# Substitutions in a nanobody against profilin-1

An arginine, long and positively charged, sat in a surface loop of the target, profilin-1 (pfn-1) from *Caenorhabditis elegans*. Such a side chain can form salt bridges, donate hydrogen bonds and stack against rings.

Target sequence: MSGWNAYIDTMTAAAPSIKRCAIVGAADGSVWARTEADNVFKASEEELKTFVALFNDVTQVPAKGADIEGVHYVVPRTEESLIFGKKENTGFFAVKTKSAVLIAVYEGPNEVAAQVRKAVESMQTYLNNAGY

Starting nanobody (VHH): QVQLQESGGGLVQPGGSLRLSCAASGFTFDDYYMYWVRQAPEKGLEWVSTISSSGSYTYYKDSVKGRFTVSRDNAKNTLYLQMNSLKPEDAAQYYCAADIYESGFTDYRGQGTQVTVSS

Computed backbone of the complex, before any changes:
């Protein structure tokens, strides 16, 4: 099956420290797939629309921080297609593809963050190569 | 090699003040966000404060807002934490930290400095 849920499963398998994640449309924040059940990704449609718009100018994001699932994160650094947020012992990585934004929320120390980043960047590369 | 050295801890009474310092070397200090974290006996590490690379943005754990002030002097490669109105729950080993590695976030911490608040 080529459903978007398979990509959610791939990312969570590659980095088990991912607690919640989603694939959302880059233009409007519409949810294409997300973690469900005990680990449901709970972000409102309005919050996601605001969040994906941050990629229109990532240089502005460190000054404001970012909100996901009603949680405010500091954003210490960005790259052209990547936003990293931190709050206490949790964080997120978000990466943009041609058509989508991949969001992964994790818990754990900084060594865990490297695994999460690698998982989302690998999927970013895959989706870009597939035209998404 | 990266080195972080904390100092300025000590014993204070509740309501007292301390100023912690963190001397940094071995990396380009003004390129990185810096953090204060603390660890009380038999507890995990707890985030306390963050300061942006320029010092323009500061962030605090809710329980220390209004009492603690983080600052940095990039010319001296030094991070500071001014702690006022200290409470017994603030007693901990305090560490400064930086996320230096580009391939992942692995923080460096010094050996820490002990803050003890008599109860």
């Amino acid at each position: 099956m080529s459903g978007w849920n398979a990509y959610i499963d791939t990312m969570t398998a590659a980095a088990p420290s991912i607690k919640r994640c989603a694939i959302v449309g880059a233009a409007d924040g519409s949810v294409w797939a997300r973690t469900e059940a005990d680990n449901v990704f709970k972000a409102s449609e309005e919050e996601l629309k605001t969040f994906v718009a941050l990629f229109n100018d990532v240089t502005q994001v460190p000054a404001k921080g970012a909100d996901i699932e009603g949680v405010h994160y500091v954003v210490p650094r960005t790259e052209e297609s990547l936003i990293f947020g931190k709050k206490e012992n949790t964080g997120f990585f978000a990466v943009k593809t041609k058509s989508a934004v991949l969001i992964a929320v994790y818990e754990g120390p900084n060594e865990v963050a490297a695994q999460v980043r690698k998982a989302v960047e690998s999927m970013q590369t895959y989706l870009n190569n597939a035209g998404y | 090699q990266v080195q972080l050295q904390e100092s300025g801890g000590g014993l204070v009474q509740p309501g007292g003040s301390l100023r912690l310092s963190c001397a940094a070397s071995g990396f380009t200090f003004d390129d990185y966000y810096m953090y204060w974290v603390r660890q009380a006996p038999e507890k995990g590490l707890e985030w306390v404060s963050t300061i942006s690379s320029s010092g323009s943005y500061t962030y605090y754990k809710d329980s220390v807002k209004g009492r603690f002030t983080v600052s940095r002097d990039n010319a001296k490669n030094t991070l500071y934490l001014q702690m006022n109105s200290l409470k017994p729950e603030d007693a901990a080993q305090y560490y400064c930290a930086a996320d230096i590695y580009e391939s992942g976030f692995t923080d460096y911490r010094g050996q820490g400095t002990q803050v003890t608040v008599s109860s």

All structures and binding effects described here came from computation, not experiment. Residues were numbered sequentially along each chain, without an antibody numbering scheme. Each mutant was built from, and compared with, the best design so far, called the reference.

## T106L

Replacing threonine with leucine in the nanobody's CDR3, T106L, left predicted binding as poor as before. The substitution traded a hydroxyl for more hydrocarbon, but neither design could be placed reliably on the target, so there were no contacts to compare.

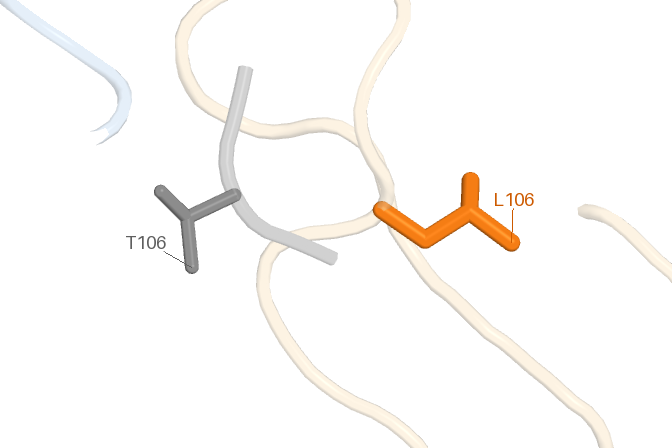
T106L, with the old binder overlaid on the new pose, the old side chain gray and the new one orange; target residues, blue in other close-ups, are too distant to appear. The close-ups each come from a single predicted structure, whose polar contacts are dashed; the discussion ignores those that don't recur across predictions.

## T106A

Alanine at the same position, T106A, made no difference to predicted binding either. A smaller side chain defined the binding mode no better than a larger one had, and the starting design remained the reference.

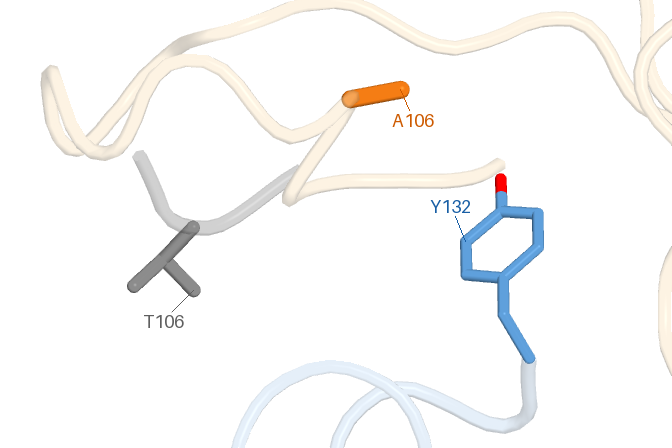
T106A and target Y132, with the old binder overlaid on the new pose.

## Y33W/Y57R/S103V/F105W

With Y33W/Y57R/S103V/F105W, spread over all three CDRs, predicted binding became far stronger. A well-defined complex appeared. In CDR1, W33 lay against target R77, while R57 in CDR2 only grazed target T59 and T78.

In CDR3, V103 nestled among target F93, N110, A113 and A114, and its backbone hydrogen-bonded to target K86. The binder's W105 covered target V74, P76 and K86, with a backbone hydrogen bond to target N110.

Broad tryptophan rings plausibly suited both the flat end of the arginine and the nonpolar valine and proline, although no substitution could be credited individually. All four passed into the new reference.

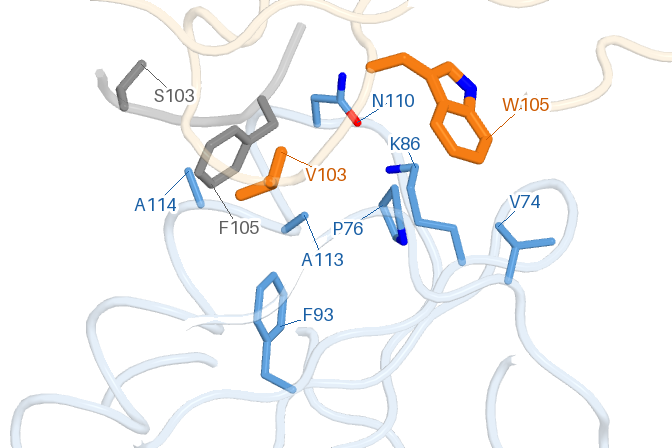
F105W and S103V with target V74, P76, K86, F93 and N110, the old binder overlaid on the new pose.

## W33R/Y35F/T106M

The mutant W33R/Y35F/T106M had far weaker predicted binding and was dropped. It no longer adopted a reliable position on the target. In the reference, W33 had rested on target R77, its CDR1 neighbor Y35 had hydrogen-bonded to that arginine and touched target P76, and T106 had merely brushed target N110.

Arginine at 33 may have repelled target R77, and phenylalanine at 35 lacked the hydroxyl for the hydrogen bond. These possibilities could not be separated from an effect of methionine.

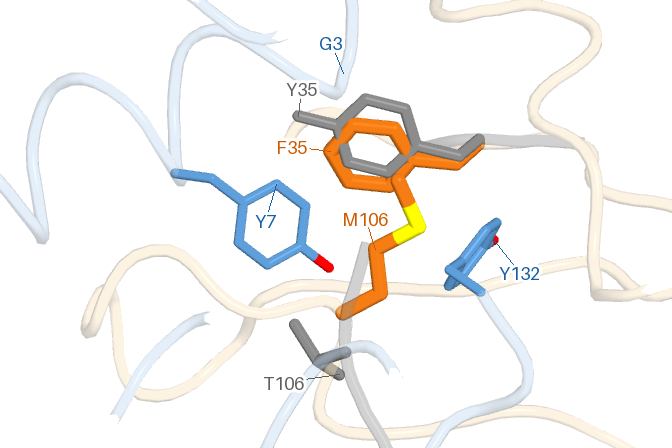
T106M and Y35F with target G3, Y7 and Y132, the old binder overlaid on the new pose.

## D99E/I100D/Y101K/V103A/T106E

Rewriting CDR3 with D99E/I100D/Y101K/V103A/T106E strengthened predicted binding, and this mutant became the reference. The longer E99 kept the salt bridge to target R77 and also lay against it. D100 met target N110, where I100 had made no lasting contact, while E106, like the threonine, only skimmed that asparagine.

There were losses too. K101 gave up the tyrosine's contacts with target N110, E111 and A114 and scarcely reached target R117. Of the valine's partners, A103 retained only target N110. Hydrogen bonds from binder Y35 to target R77 and from the binder's E102 backbone to target R117 disappeared, though framework D62 gained contact with target A63.

A more acidic loop may have suited a site bearing arginines and lysines, but the contacts alone did not explain the gain.

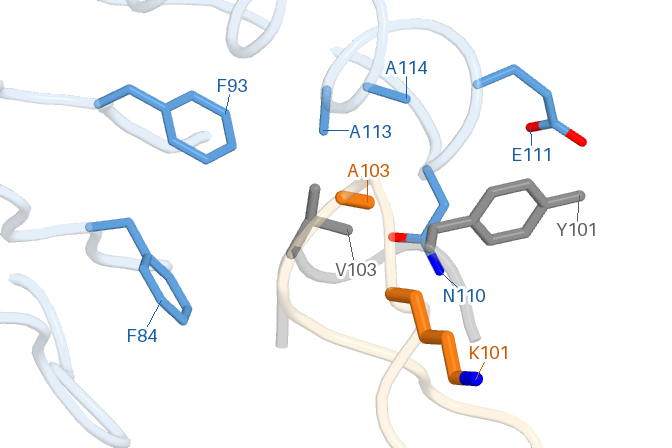
V103A and Y101K with target F84, F93, N110, E111, A113 and A114.

## K101H/E106P

Predicted binding held about level with K101H/E106P, so the reference stayed. Like the residues they replaced, H101 and P106 had only glancing contact with target R117 and N110, respectively. Elsewhere, binder D100 came away from target N110, and binder R57 approached the like charge of target R77.

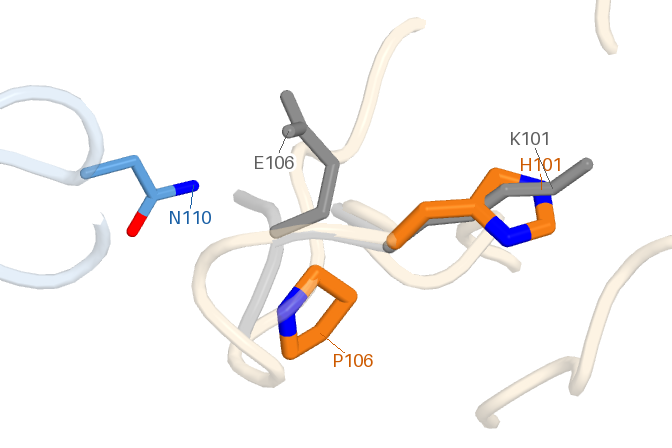
E106P and K101H with target N110.

## S52D

A single CDR2 substitution, S52D, weakened predicted binding sharply and was discarded. Serine had made no steady target contact, yet with aspartate the complex could not be modelled with confidence. No lost contact at this position explained that; perhaps the charge disturbed CDR2 or its neighbors.

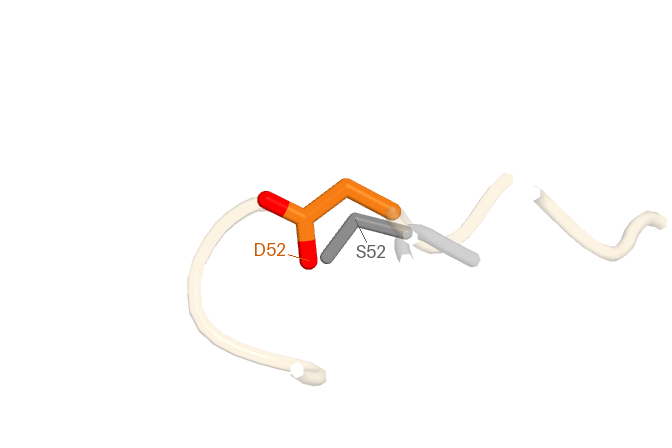
S52D, with no target residue near enough to be shown.

## S52D/E102D/A103V/E106P

Combining S52D/E102D/A103V/E106P gave weaker predicted binding, and none was kept. D52 stayed clear of the target, D102 remained at the fringe of target A114 and R117, and P106 lost the faint contact with target N110.

V103 reached beyond target N110 to F93, A113 and A114, and its backbone bonded to target R117. Binder W105 gained target F84, while binder T50 lost its packing on target R77. Extra nonpolar contact was not enough to improve this combination.

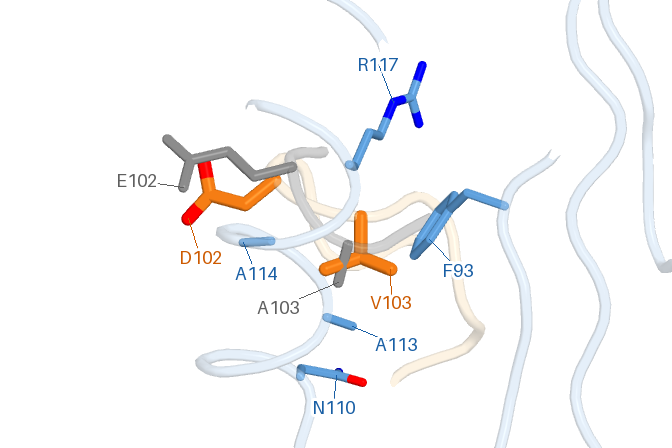
A103V and E102D with target F93, N110, A113, A114 and R117.

## D100E/K101H/E102D

The adjacent substitutions D100E/K101H/E102D left predicted binding essentially unchanged, and the reference stood. H101 settled against target N110 and E111, and D102 engaged target R117 through packing and a backbone hydrogen bond. Binder Y35 bonded to target R77 again, and the backbones of binder A103 and G104 bonded to target K86 and N110, respectively.

However, E100 lost the aspartate's contact with target N110, which may have offset these gains.

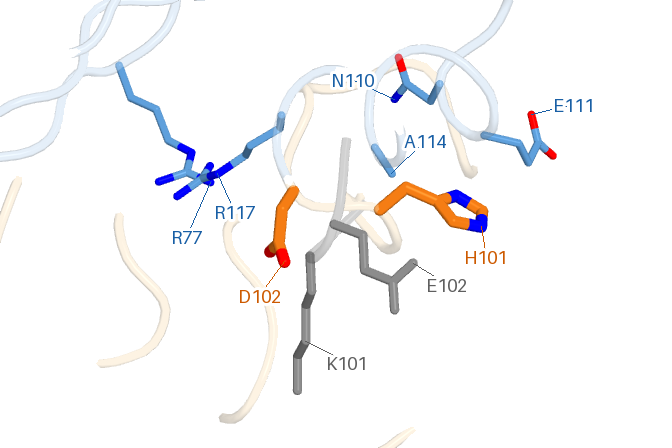
E102D and K101H with target R77, N110, E111, A114 and R117.

## E102D

On its own, E102D probably weakened predicted binding, so it was not adopted. The side chain kept its charge and lost one methylene. Both acids made only marginal contact with target A114 and R117, leaving no evident cause.

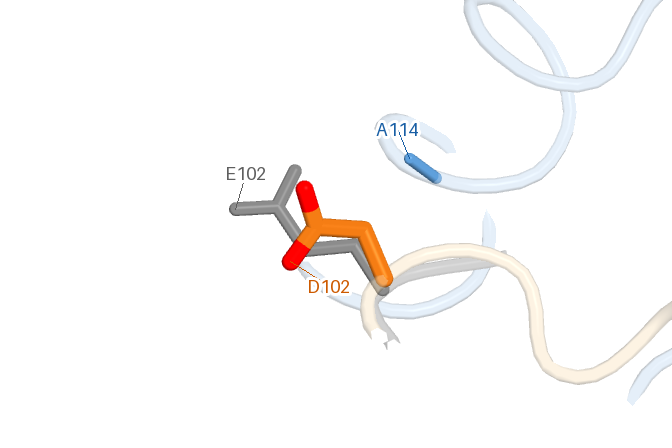
E102D with target A114.

## K101H/E102D

Predicted binding was stronger for K101H/E102D, which became the reference. Whereas lysine had hardly reached the target, the histidine ring rested on target N110, E111 and A114, as the original tyrosine had. The backbones of binder D100, D102 and A103 gained hydrogen bonds to target N110, R117 and K86, respectively, and binder Y35 regained its bond to target R77. Packing was lost between binder D100 and target N110, and between binder W105 and target K86.

Neither E102D alone nor K101H alongside E106P had helped, suggesting that the pair cooperated to seat the loop. The same pair had brought no gain with D100E, so the shorter acid appeared preferable at 100.

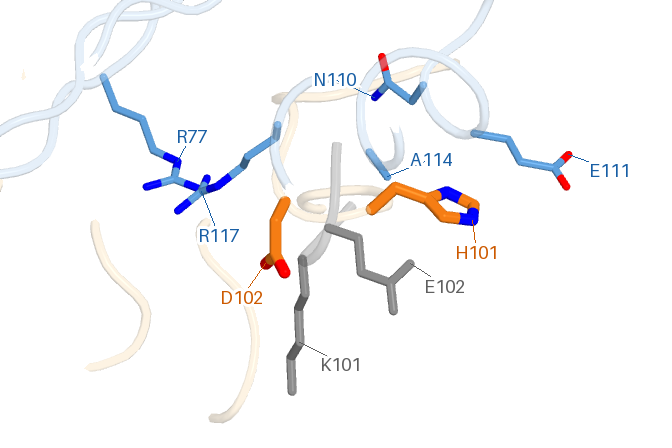
K101H and E102D with target R77, N110, E111, A114 and R117.

## S52D with H101 and D102 in place

Repeated on the updated reference, S52D again made predicted binding far weaker and was rejected. Although S52 still had no steady partner on the target, replacing it left the binding mode uncertain. The revised CDR3 had not made aspartate tolerable.

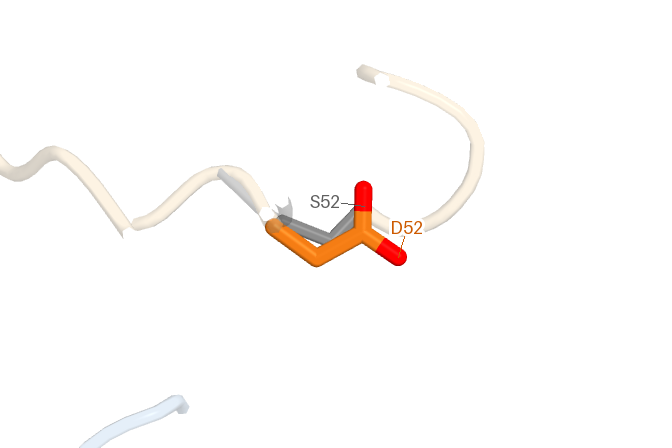
S52D, with the old binder overlaid on the new pose and no target residue near enough to be shown.

## S52D/E106P

The pair S52D/E106P reduced predicted binding and was set aside. E106 had by now packed against target P109 and N110 and hydrogen-bonded to the latter's backbone; proline, with no polar side chain, barely reached N110. D52 found no partner. Hydrogen bonds from binder Y35 to target R77 and from binder D100 to target N110 vanished, despite some new packing.

The penalty was smaller than for S52D alone, so proline could not simply be blamed for it.

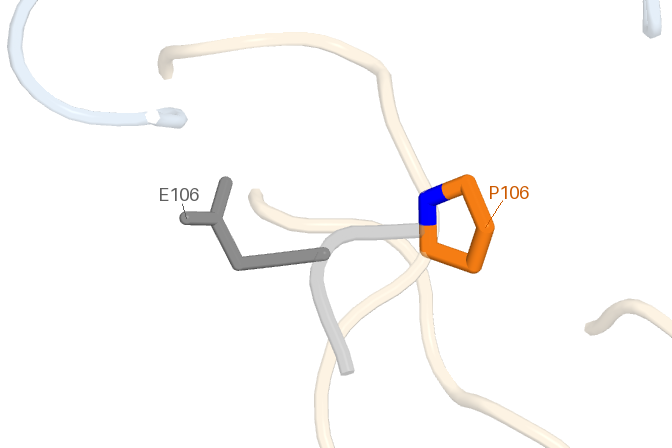
E106P, with the old binder overlaid on the new pose and no target residue near enough to be shown.

## S52D/A103V/E106P

For S52D/A103V/E106P, predicted binding fell far below that of the reference, which was retained. V103 touched target N110 and A114 but lacked alanine's backbone hydrogen bonds to target K86 and N110. P106 made just a backbone bond to target N110, and D52 again had no steady contact. Binder E99 and W105 gained packing, but binder Y35 and T50 lost interactions with target R77, as did binder D62 with target K64.

Only A103V distinguished this mutant from the preceding one, suggesting that valine's branched bulk fitted poorly in this setting.

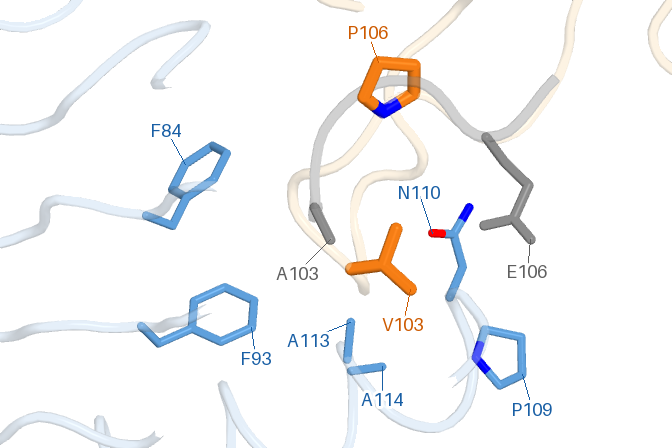
A103V and E106P with target F84, F93, P109, N110, A113 and A114.

## The final design

The best design came from the K101H/E102D step and carried Y33W/Y57R/D99E/I100D/Y101H/E102D/S103A/F105W/T106E relative to the start. Its predicted binding was far stronger than the starting nanobody's, with a confidently modelled interface.

Final sequence: QVQLQESGGGLVQPGGSLRLSCAASGFTFDDYWMYWVRQAPEKGLEWVSTISSSGSRTYYKDSVKGRFTVSRDNAKNTLYLQMNSLKPEDAAQYYCAAEDHDAGWEDYRGQGTQVTVSS

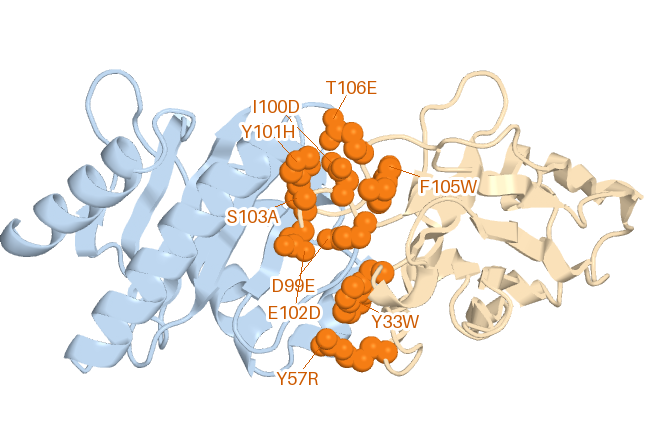
The whole final complex, with the target pale blue, the binder pale orange and side chains that differ from the start as orange spheres.

## What the predictions favored

Around target R77 and the nonpolar P62, V74 and P76, the predictions favored aromatic side chains: binder W33, Y35, W47, Y59 and W105. An acid at binder 99 supplied the salt bridge to R77, while the hydroxyls of binder Y35 and T50 bonded to that arginine and the target's P76 backbone, respectively. Framework D62 extended the interface to target A63 and K64.

Near target N110, they favored a close-fitting CDR3 that bonded largely through its backbone, reaching target K86 and R117 as well. That meant short acids at binder 100 and 102 flanking a histidine at 101, small residues at 103 and 104, and a glutamate at 106.

The clearest thing to avoid was aspartate at binder 52, since every mutant carrying it had weaker predicted binding. The predictions also disfavored W33R/Y35F/T106M as a group and, more tentatively, E102D without H101, glutamate at 100, and a return to valine at 103 in the remodelled loop.